# Side-chain replacements in a minibinder against a bacterial restriction endonuclease subunit S

Target, restriction endonuclease subunit S (possibly a single domain): MKLGDICTITSSKRIFASDYVDVGIPFYRSKEIIEKNRGEEVSSPLYISEEKFDVIKSKFGVPSKDDILLTSVGTIGIPYQVQSSDNFYFKDGNLTWLKDFTKSINPRFIYYFISNSFFRTYLNSICIGSSQAALKIFKTE

Starting binder: QSIEEILDALLKKGNAEEAIKYLASQAGGNSAKVFKRLLKLMDSPRGERIVARLAEDAPKAFFDFFISQ

The two are predicted to dock like this:
């Protein structure tokens, strides 16, 4: 069984610096996800307009409750499970998005597995290129 | 005593290795049945706390069950 059989493993749509605004919907990078994993207040986030966010949401979807974001560049293997109170988008290329979990699997079980120190070590030992590619081919056979 | 009560008691005593052995014994040494029992535990708040403790206190064993599927 592959991890990709249990959930969709993907990325966000690219947001360009010209899309950043001073007030709007939070736009997270790996730094912000690491802060949220630690239970810390997010410091100095970027923002995108509500209009941009709404277009992305309607066309492609945005993170929703029980989705998992996983750091995949630099500091690799730090997960965050999206809460119902969350309303944000996130930077492509630095975070991997696990969503659309099968009904047979509680997403929180996958979170505990991904949070496991041996999984993080495993992920770091096999990642030579893209961590998203390594995750997609991860097999539980 | 239920499986949850036994696992919870073992984990509270810091006997995570014994909790893993007990869980395995209840599955007849079949890793697929162990995995199914772990998934079933997620159906209750108590069972979920047990799973979280197993992942934290017996991280290698927990990883091995998942990877074996």
């Amino acid at each position: 069984m592959k991890l990709g059989d249990i959930c969709t493993i993907t990325s966000s749509k690219r947001i360009f610096a010209s899309d950043y605004v001073d007030v709007g919907i939070p736009f997270y990078r790996s730094k912000e996800i690491i802060e949220k994993n630690r239970g810390e207040e997010v410091s100095s986030p970027l923002y995108i307009s509500e209009e941009k966010f709404d277009v992305i949401k309607s066309k492609f979807g945005v993170p929703s409750k029980d989705d998992i974001l996983l750091t995949s560049v630099g500091t690799i293997g730090i997960p965050y499970q999206v809460q119902s109170s969350d309303n944000f988008y996130f930077k492509d290329g630095n975070l991997t998005w696990l969503k659309d979990f099968t009904k047979s699997i509680n997403p929180r079980f996958i979170y505990y597995f991904i949070s496991n120190s041996f999984f993080r070590t495993y992920l770091n030992s096999i990642c030579i290129g893209s961590s998203q590619a390594a995750l997609k081919i991860f097999k539980t056979e | 005593q239920s499986i949850e009560e036994i696992l919870d008691a073992l984990l509270k005593k810091g006997n995570a290795e014994e909790a893993i052995k007990y869980l395995a014994s209840q599955a007849g040494g079949n890793s697929a049945k162990v995995f199914k029992r772990l998934l079933k535990l997620m159906d209750s708040p108590r069972g979920e706390r047990i799973v979280a403790r197993l992942a934290e206190d017996a991280p290698k064993a927990f990883f091995d069950f998942f990877i074996s599927q």

All structures were modelled, so every effect on binding is a prediction rather than a measurement.

## L39Q and A55S

The mutant combining L39Q and A55S scored above the starting design, and both replacements were kept. In binder helix 3, Leu39 had packed against target Ile105 and Phe109; Gln39 retained Phe109 and hydrogen-bonded to the Asn106 backbone. In helix 4, Ser55 exchanged alanine's packing on target Tyr112 for a hydrogen bond to its backbone, and also bonded to Asn116. Either polar side chain could have contributed.

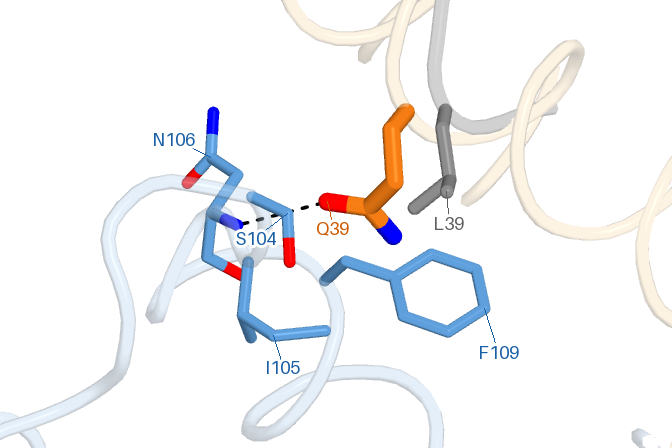
L39Q beside target Ser104, Ile105, Asn106 and Phe109, with the old side chain gray, the new one orange and target residues blue. In every panel, a dashed line is a polar contact in that particular model; some don't hold up in repeat predictions, and the text doesn't count them.

## S55Q

Predicted affinity decreased with S55Q. Whereas Ser55 had hydrogen-bonded to the target at Tyr112 and Asn116, Gln55 only grazed these residues and Ser115. The longer side chain probably could not place its polar group so close to the helix.

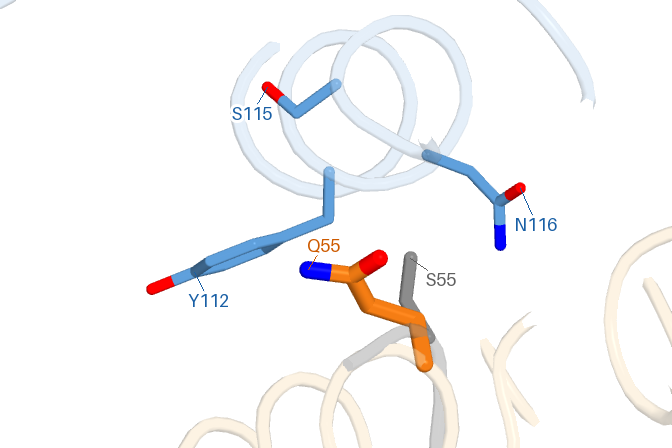
S55Q with target Tyr112, Ser115 and Asn116.

## F63Y and F65V

With F63Y and F65V in helix 5, the modelled interface improved, and this mutant became the best design so far. Tyr63 preserved the phenylalanine's packing against target Phe113, Phe118 and Phe119 but exchanged Tyr122 for Phe138. Position 65 made no consistent target contact with either side chain, making Tyr63 the likelier, though unproven, contributor.

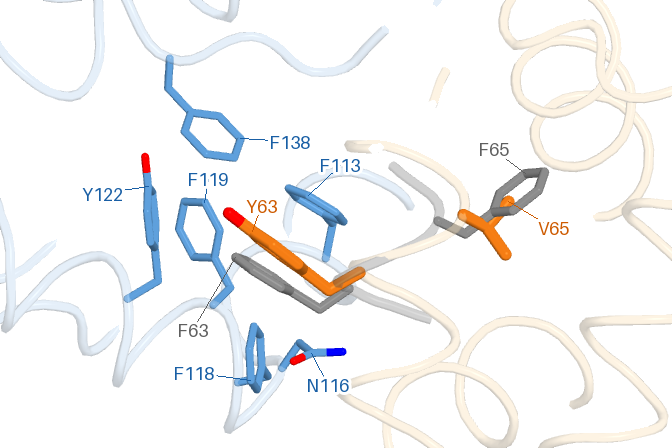
F63Y and F65V with target Phe113, Phe118, Phe119, Tyr122 and Phe138.

## S55Q and P59T

Pairing S55Q with P59T produced a large predicted loss. The binder could no longer be placed reliably. Ser55 had bonded to target Tyr112 and Asn116, while Pro59 had packed on Phe118 and made a backbone hydrogen bond to Asn116. Changing both may have unsettled the binder around Asn116.

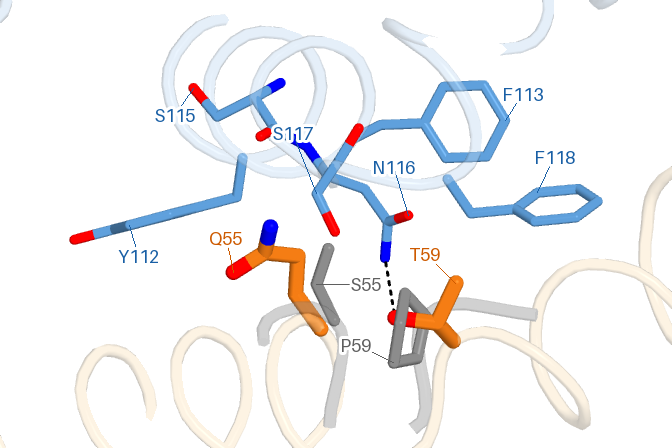
S55Q and P59T near target Tyr112, Asn116 and Phe118.

## K60A and F66W

The K60A, F66W mutant scored below the best design so far. Ala60 still touched target Phe118, as lysine had. Trp66 extended beyond Phe113 to Leu3, Ile6, Ile110 and Phe138, but binder Ile67 lost Phe138. The larger ring may have displaced its neighbor, although K60A could also have been responsible.

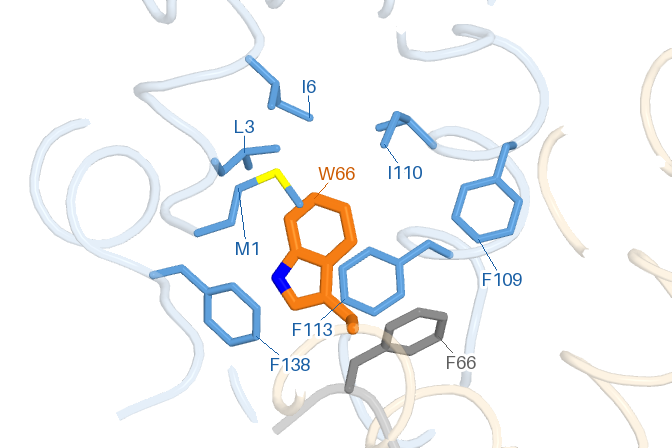
F66W among target Leu3, Ile6, Ile110, Phe113 and Phe138.

## E48D

E48D was predicted to improve binding and was carried forward. Like glutamate, Asp48 in helix 4 formed a salt bridge with target Arg108 and both hydrogen-bonded to and packed against Tyr112. Elsewhere, binder Gln39 gained a bond to the Ser104 backbone, Phe62 reached Tyr112, and Val51 shifted from Phe109 to Tyr112. The shorter acid may have let the helices settle more favorably.

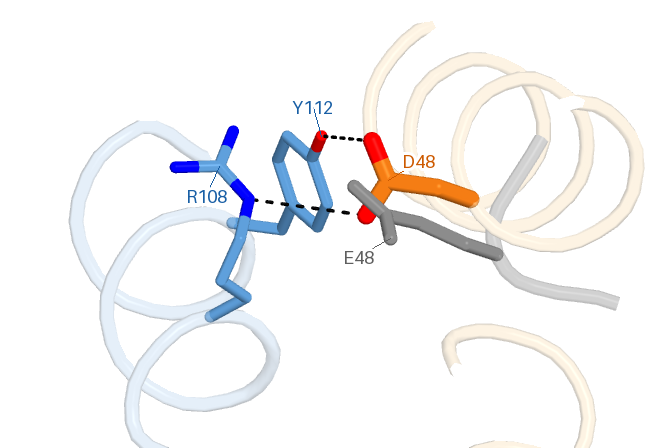
E48D with target Arg108 and Tyr112.

## Y63H and F66P

The modelled interface deteriorated sharply with Y63H and F66P, leaving no dependable binding arrangement. Tyr63 had lain among target phenylalanines, and Phe66 had by now covered Met1, Leu3, Ile6, Phe109, Ile110 and Phe113. Histidine is more polar and proline disrupts helices, so either could have undermined this hydrophobic packing.

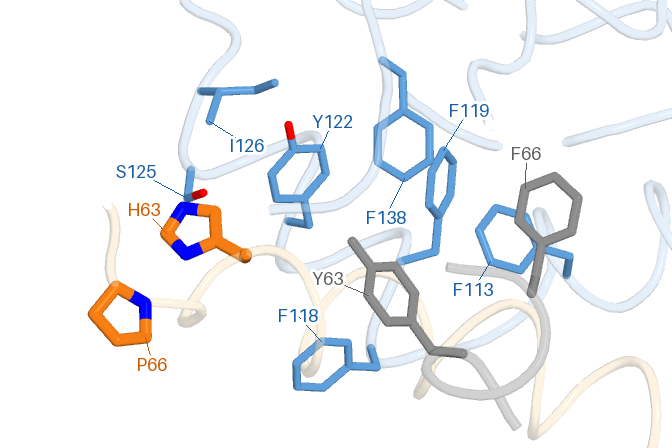
F66P and Y63H laid onto the earlier design's pose, near target Phe113, Phe118, Phe119 and Phe138.

## A52V and K60L

A52V together with K60L scored far below the best design so far. Ala52 had rested on target Tyr112 and Lys60 on Phe118, but the mutant's position was uncertain. Valine's branching close to the backbone may have suited helix 4 poorly, though its effect could not be separated from that of Leu60.

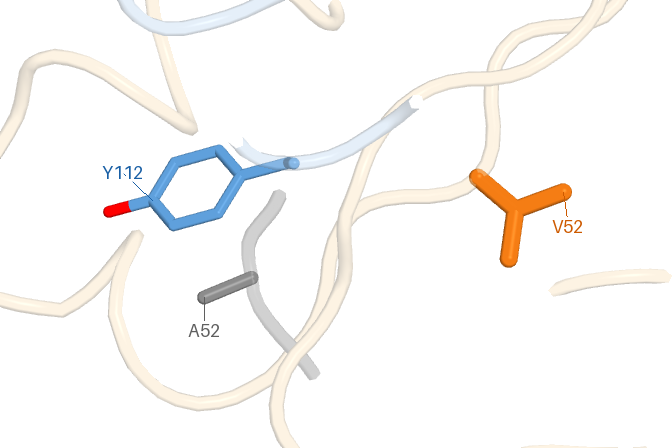
A52V laid onto the earlier design's pose, beside target Tyr112.

## Q39W and F66K

Predicted affinity fell steeply for the mutant carrying Q39W and F66K, and no convincing complex emerged. Tryptophan removed the amide that had bonded to the target backbone at Ser104 and Asn106. Lysine put a charge where Phe66 had met a hydrophobic surface. Both were plausible causes.

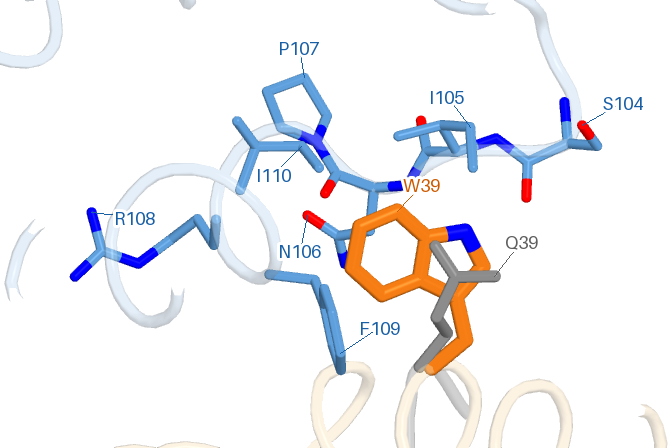
Q39W laid onto the earlier design's pose, near target Ser104, Ile105, Asn106 and Phe109.

## D8E and A52K

D8E and A52K gave a predicted gain, and both were retained. Position 8, in helix 1, had no lasting target contact before or after. Lys52 packed on target Tyr112 as alanine had, showing that a long, unbranched side chain could fit. Binder Pro59 gained packing on Phe118 and Tyr63 on Asn116, while Ser55 lost its hydrogen bonds. These mixed changes did not clearly explain the gain.

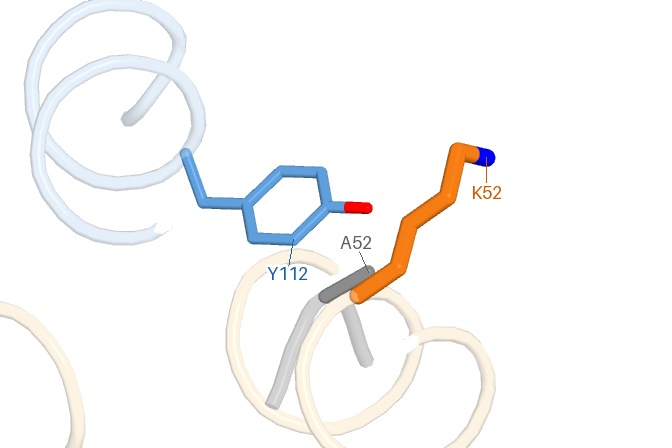
A52K beside target Tyr112.

## F35D and V51S

The combination of F35D and V51S was predicted to impair binding severely. Phe35 in helix 3 had packed on target Ile105 and Phe109, and Val51 on Tyr112. With small polar residues at both sites, the model found no reliable placement, probably because hydrophobic coverage was lost.

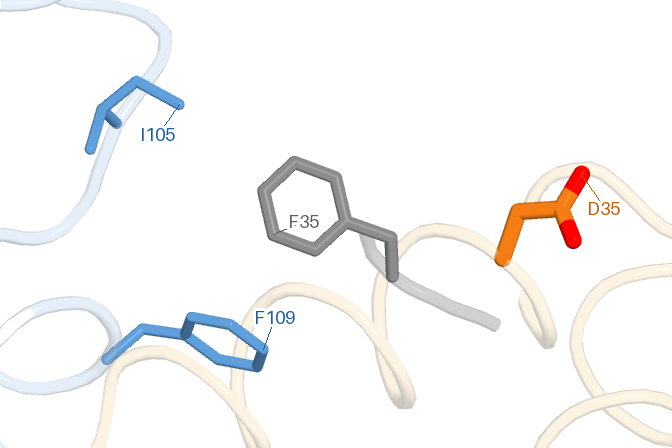
F35D laid onto the earlier design's pose, near target Ile105 and Phe109.

## M42L and I67M

Predicted affinity increased with M42L and I67M, making this mutant the best design so far. Leu42 kept methionine's packing on target Arg108, Phe109 and Tyr112 and added Asn106, though the backbone bond to Arg108 disappeared. Binder Gln39 and Asp43 gained hydrogen bonds to Asn106. Met67 retained Phe138 and a backbone bond to Glu141 while reaching Phe113 and Thr140. A better fit at either site may have outweighed packing lost by Val51 and Phe62.

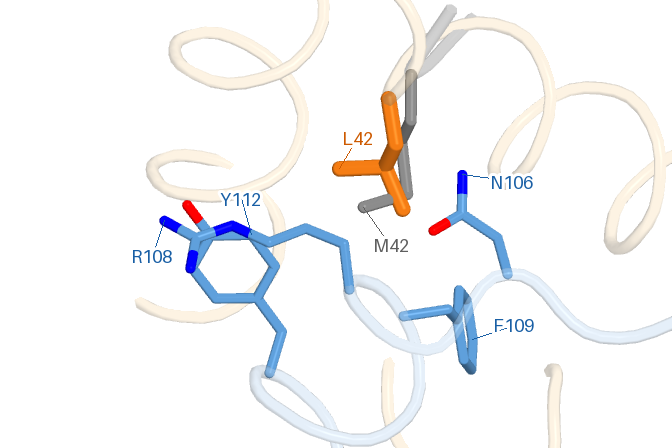
M42L with target Asn106, Arg108, Phe109 and Tyr112.

## L42V

L42V left predicted affinity essentially unchanged and was not adopted. The smaller Val42 kept target Arg108 and Tyr112 but lost Asn106 and Phe109. Binder Val51 regained Tyr112, perhaps compensating.

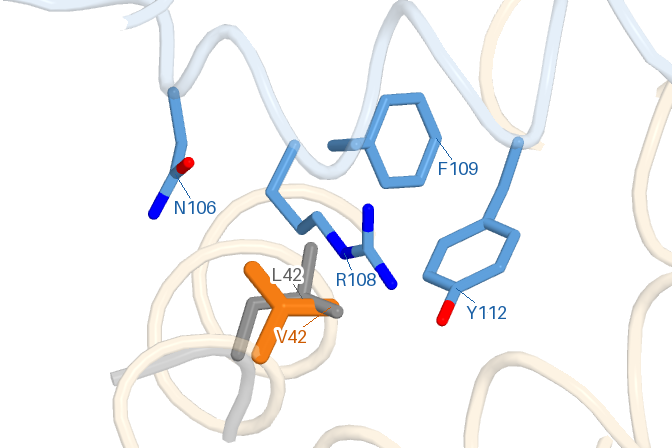
L42V with target Asn106, Arg108, Phe109 and Tyr112.

## L38M and Q69G

A predicted loss followed L38M and Q69G. Met38 in helix 3 packed on target Phe109 just as leucine had, whereas the terminal Gly69 kept little of glutamine's contact with Met1. Binder Asp43 also lost its bond to Asn106, but other contacts formed, leaving the cause unclear.

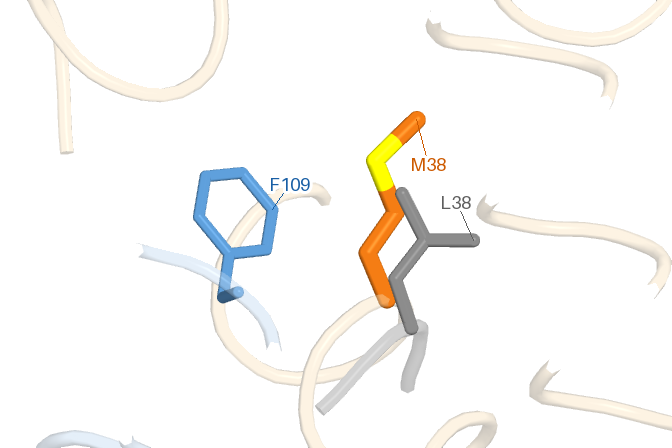
L38M beside target Phe109.

## K60Y and Y63V

With K60Y and Y63V, the modelled interface deteriorated. Tyr60 preserved the contact with target Phe118. Val63 still touched Phe113, Asn116 and Phe118 but no longer reached Phe119, and the bond from binder Asp43 to Asn106 was lost. Valine probably filled the aromatic site less well, although Tyr60 may have contributed.

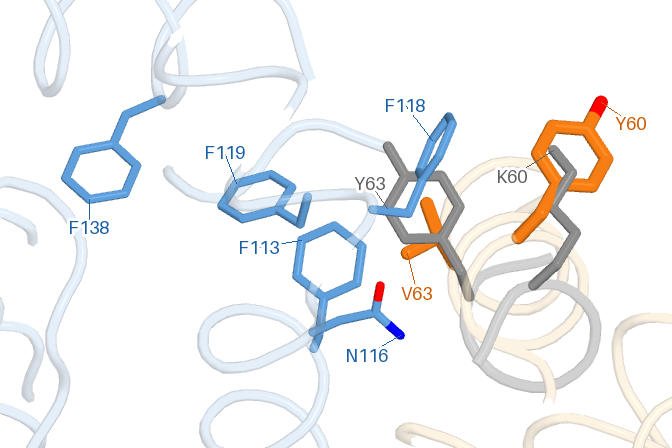
Y63V and K60Y with target Phe113, Asn116, Phe118 and Phe119.

## L42F and K60Y

The mutant with L42F and K60Y scored far below the best design so far, and its position on the target was unresolved. A phenyl ring may have crowded the site that Leu42 had occupied among target Asn106, Arg108, Phe109 and Tyr112. Tyr60 had allowed a defined complex in the preceding mutant, which suggested, without proving, that Phe42 was the main cause.

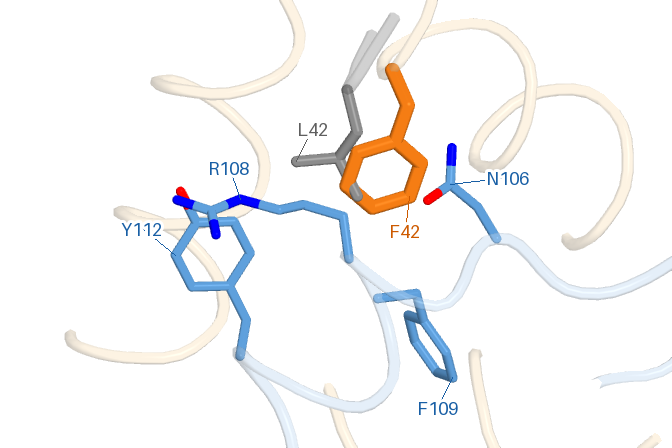
L42F laid onto the earlier design's pose, among target Asn106, Arg108, Phe109 and Tyr112.

## The best design and what the target favors

The best design overall carried D8E, L39Q, M42L, E48D, A52K, A55S, F63Y, F65V and I67M. It scored far above the start, and its interface was modelled with confidence.

Final binder: QSIEEILEALLKKGNAEEAIKYLASQAGGNSAKVFKRLQKLLDSPRGDRIVKRLSEDAPKAFYDVFMSQ

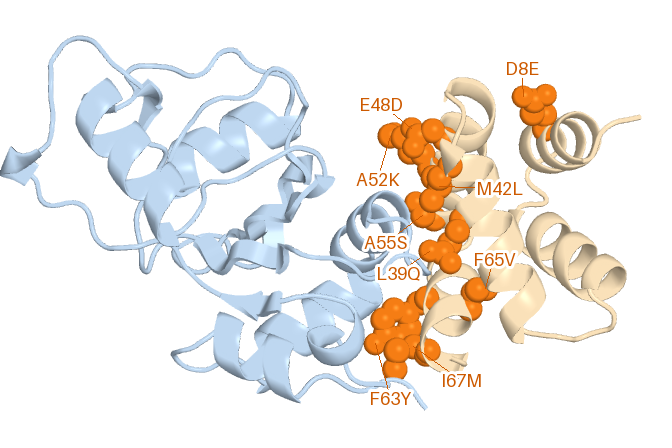
The final complex, with the target pale blue, the binder pale orange and side chains that differ from the start as orange spheres.

The predictions favored hydrophobic coverage of the target's aromatic surface. Binder Phe35, Leu38 and Phe62 covered Phe109, with a medium-sized aliphatic residue such as leucine or valine at position 42. In helix 5, Tyr63, Phe66 and Met67 surrounded target Phe113, with Tyr63 extending to Phe118 and Phe119 and Met67 to Phe138.

Polar groups were favored around this surface: glutamine at binder position 39 for the target backbone at Ser104 and Asn106, and aspartate at 48 for Arg108 and Tyr112. Position 52 accepted lysine against Tyr112, and position 55 preferred serine to glutamine.

The predictions argued against polar or charged residues at binder positions 35 and 66, proline within helix 5, bulky rings at 39, 42 or in place of Phe66, and a smaller side chain at 63. Every mutant that replaced Pro59 or Lys60, both beside target Phe118, also scored lower. Because these changes came in pairs, their individual penalties remained uncertain.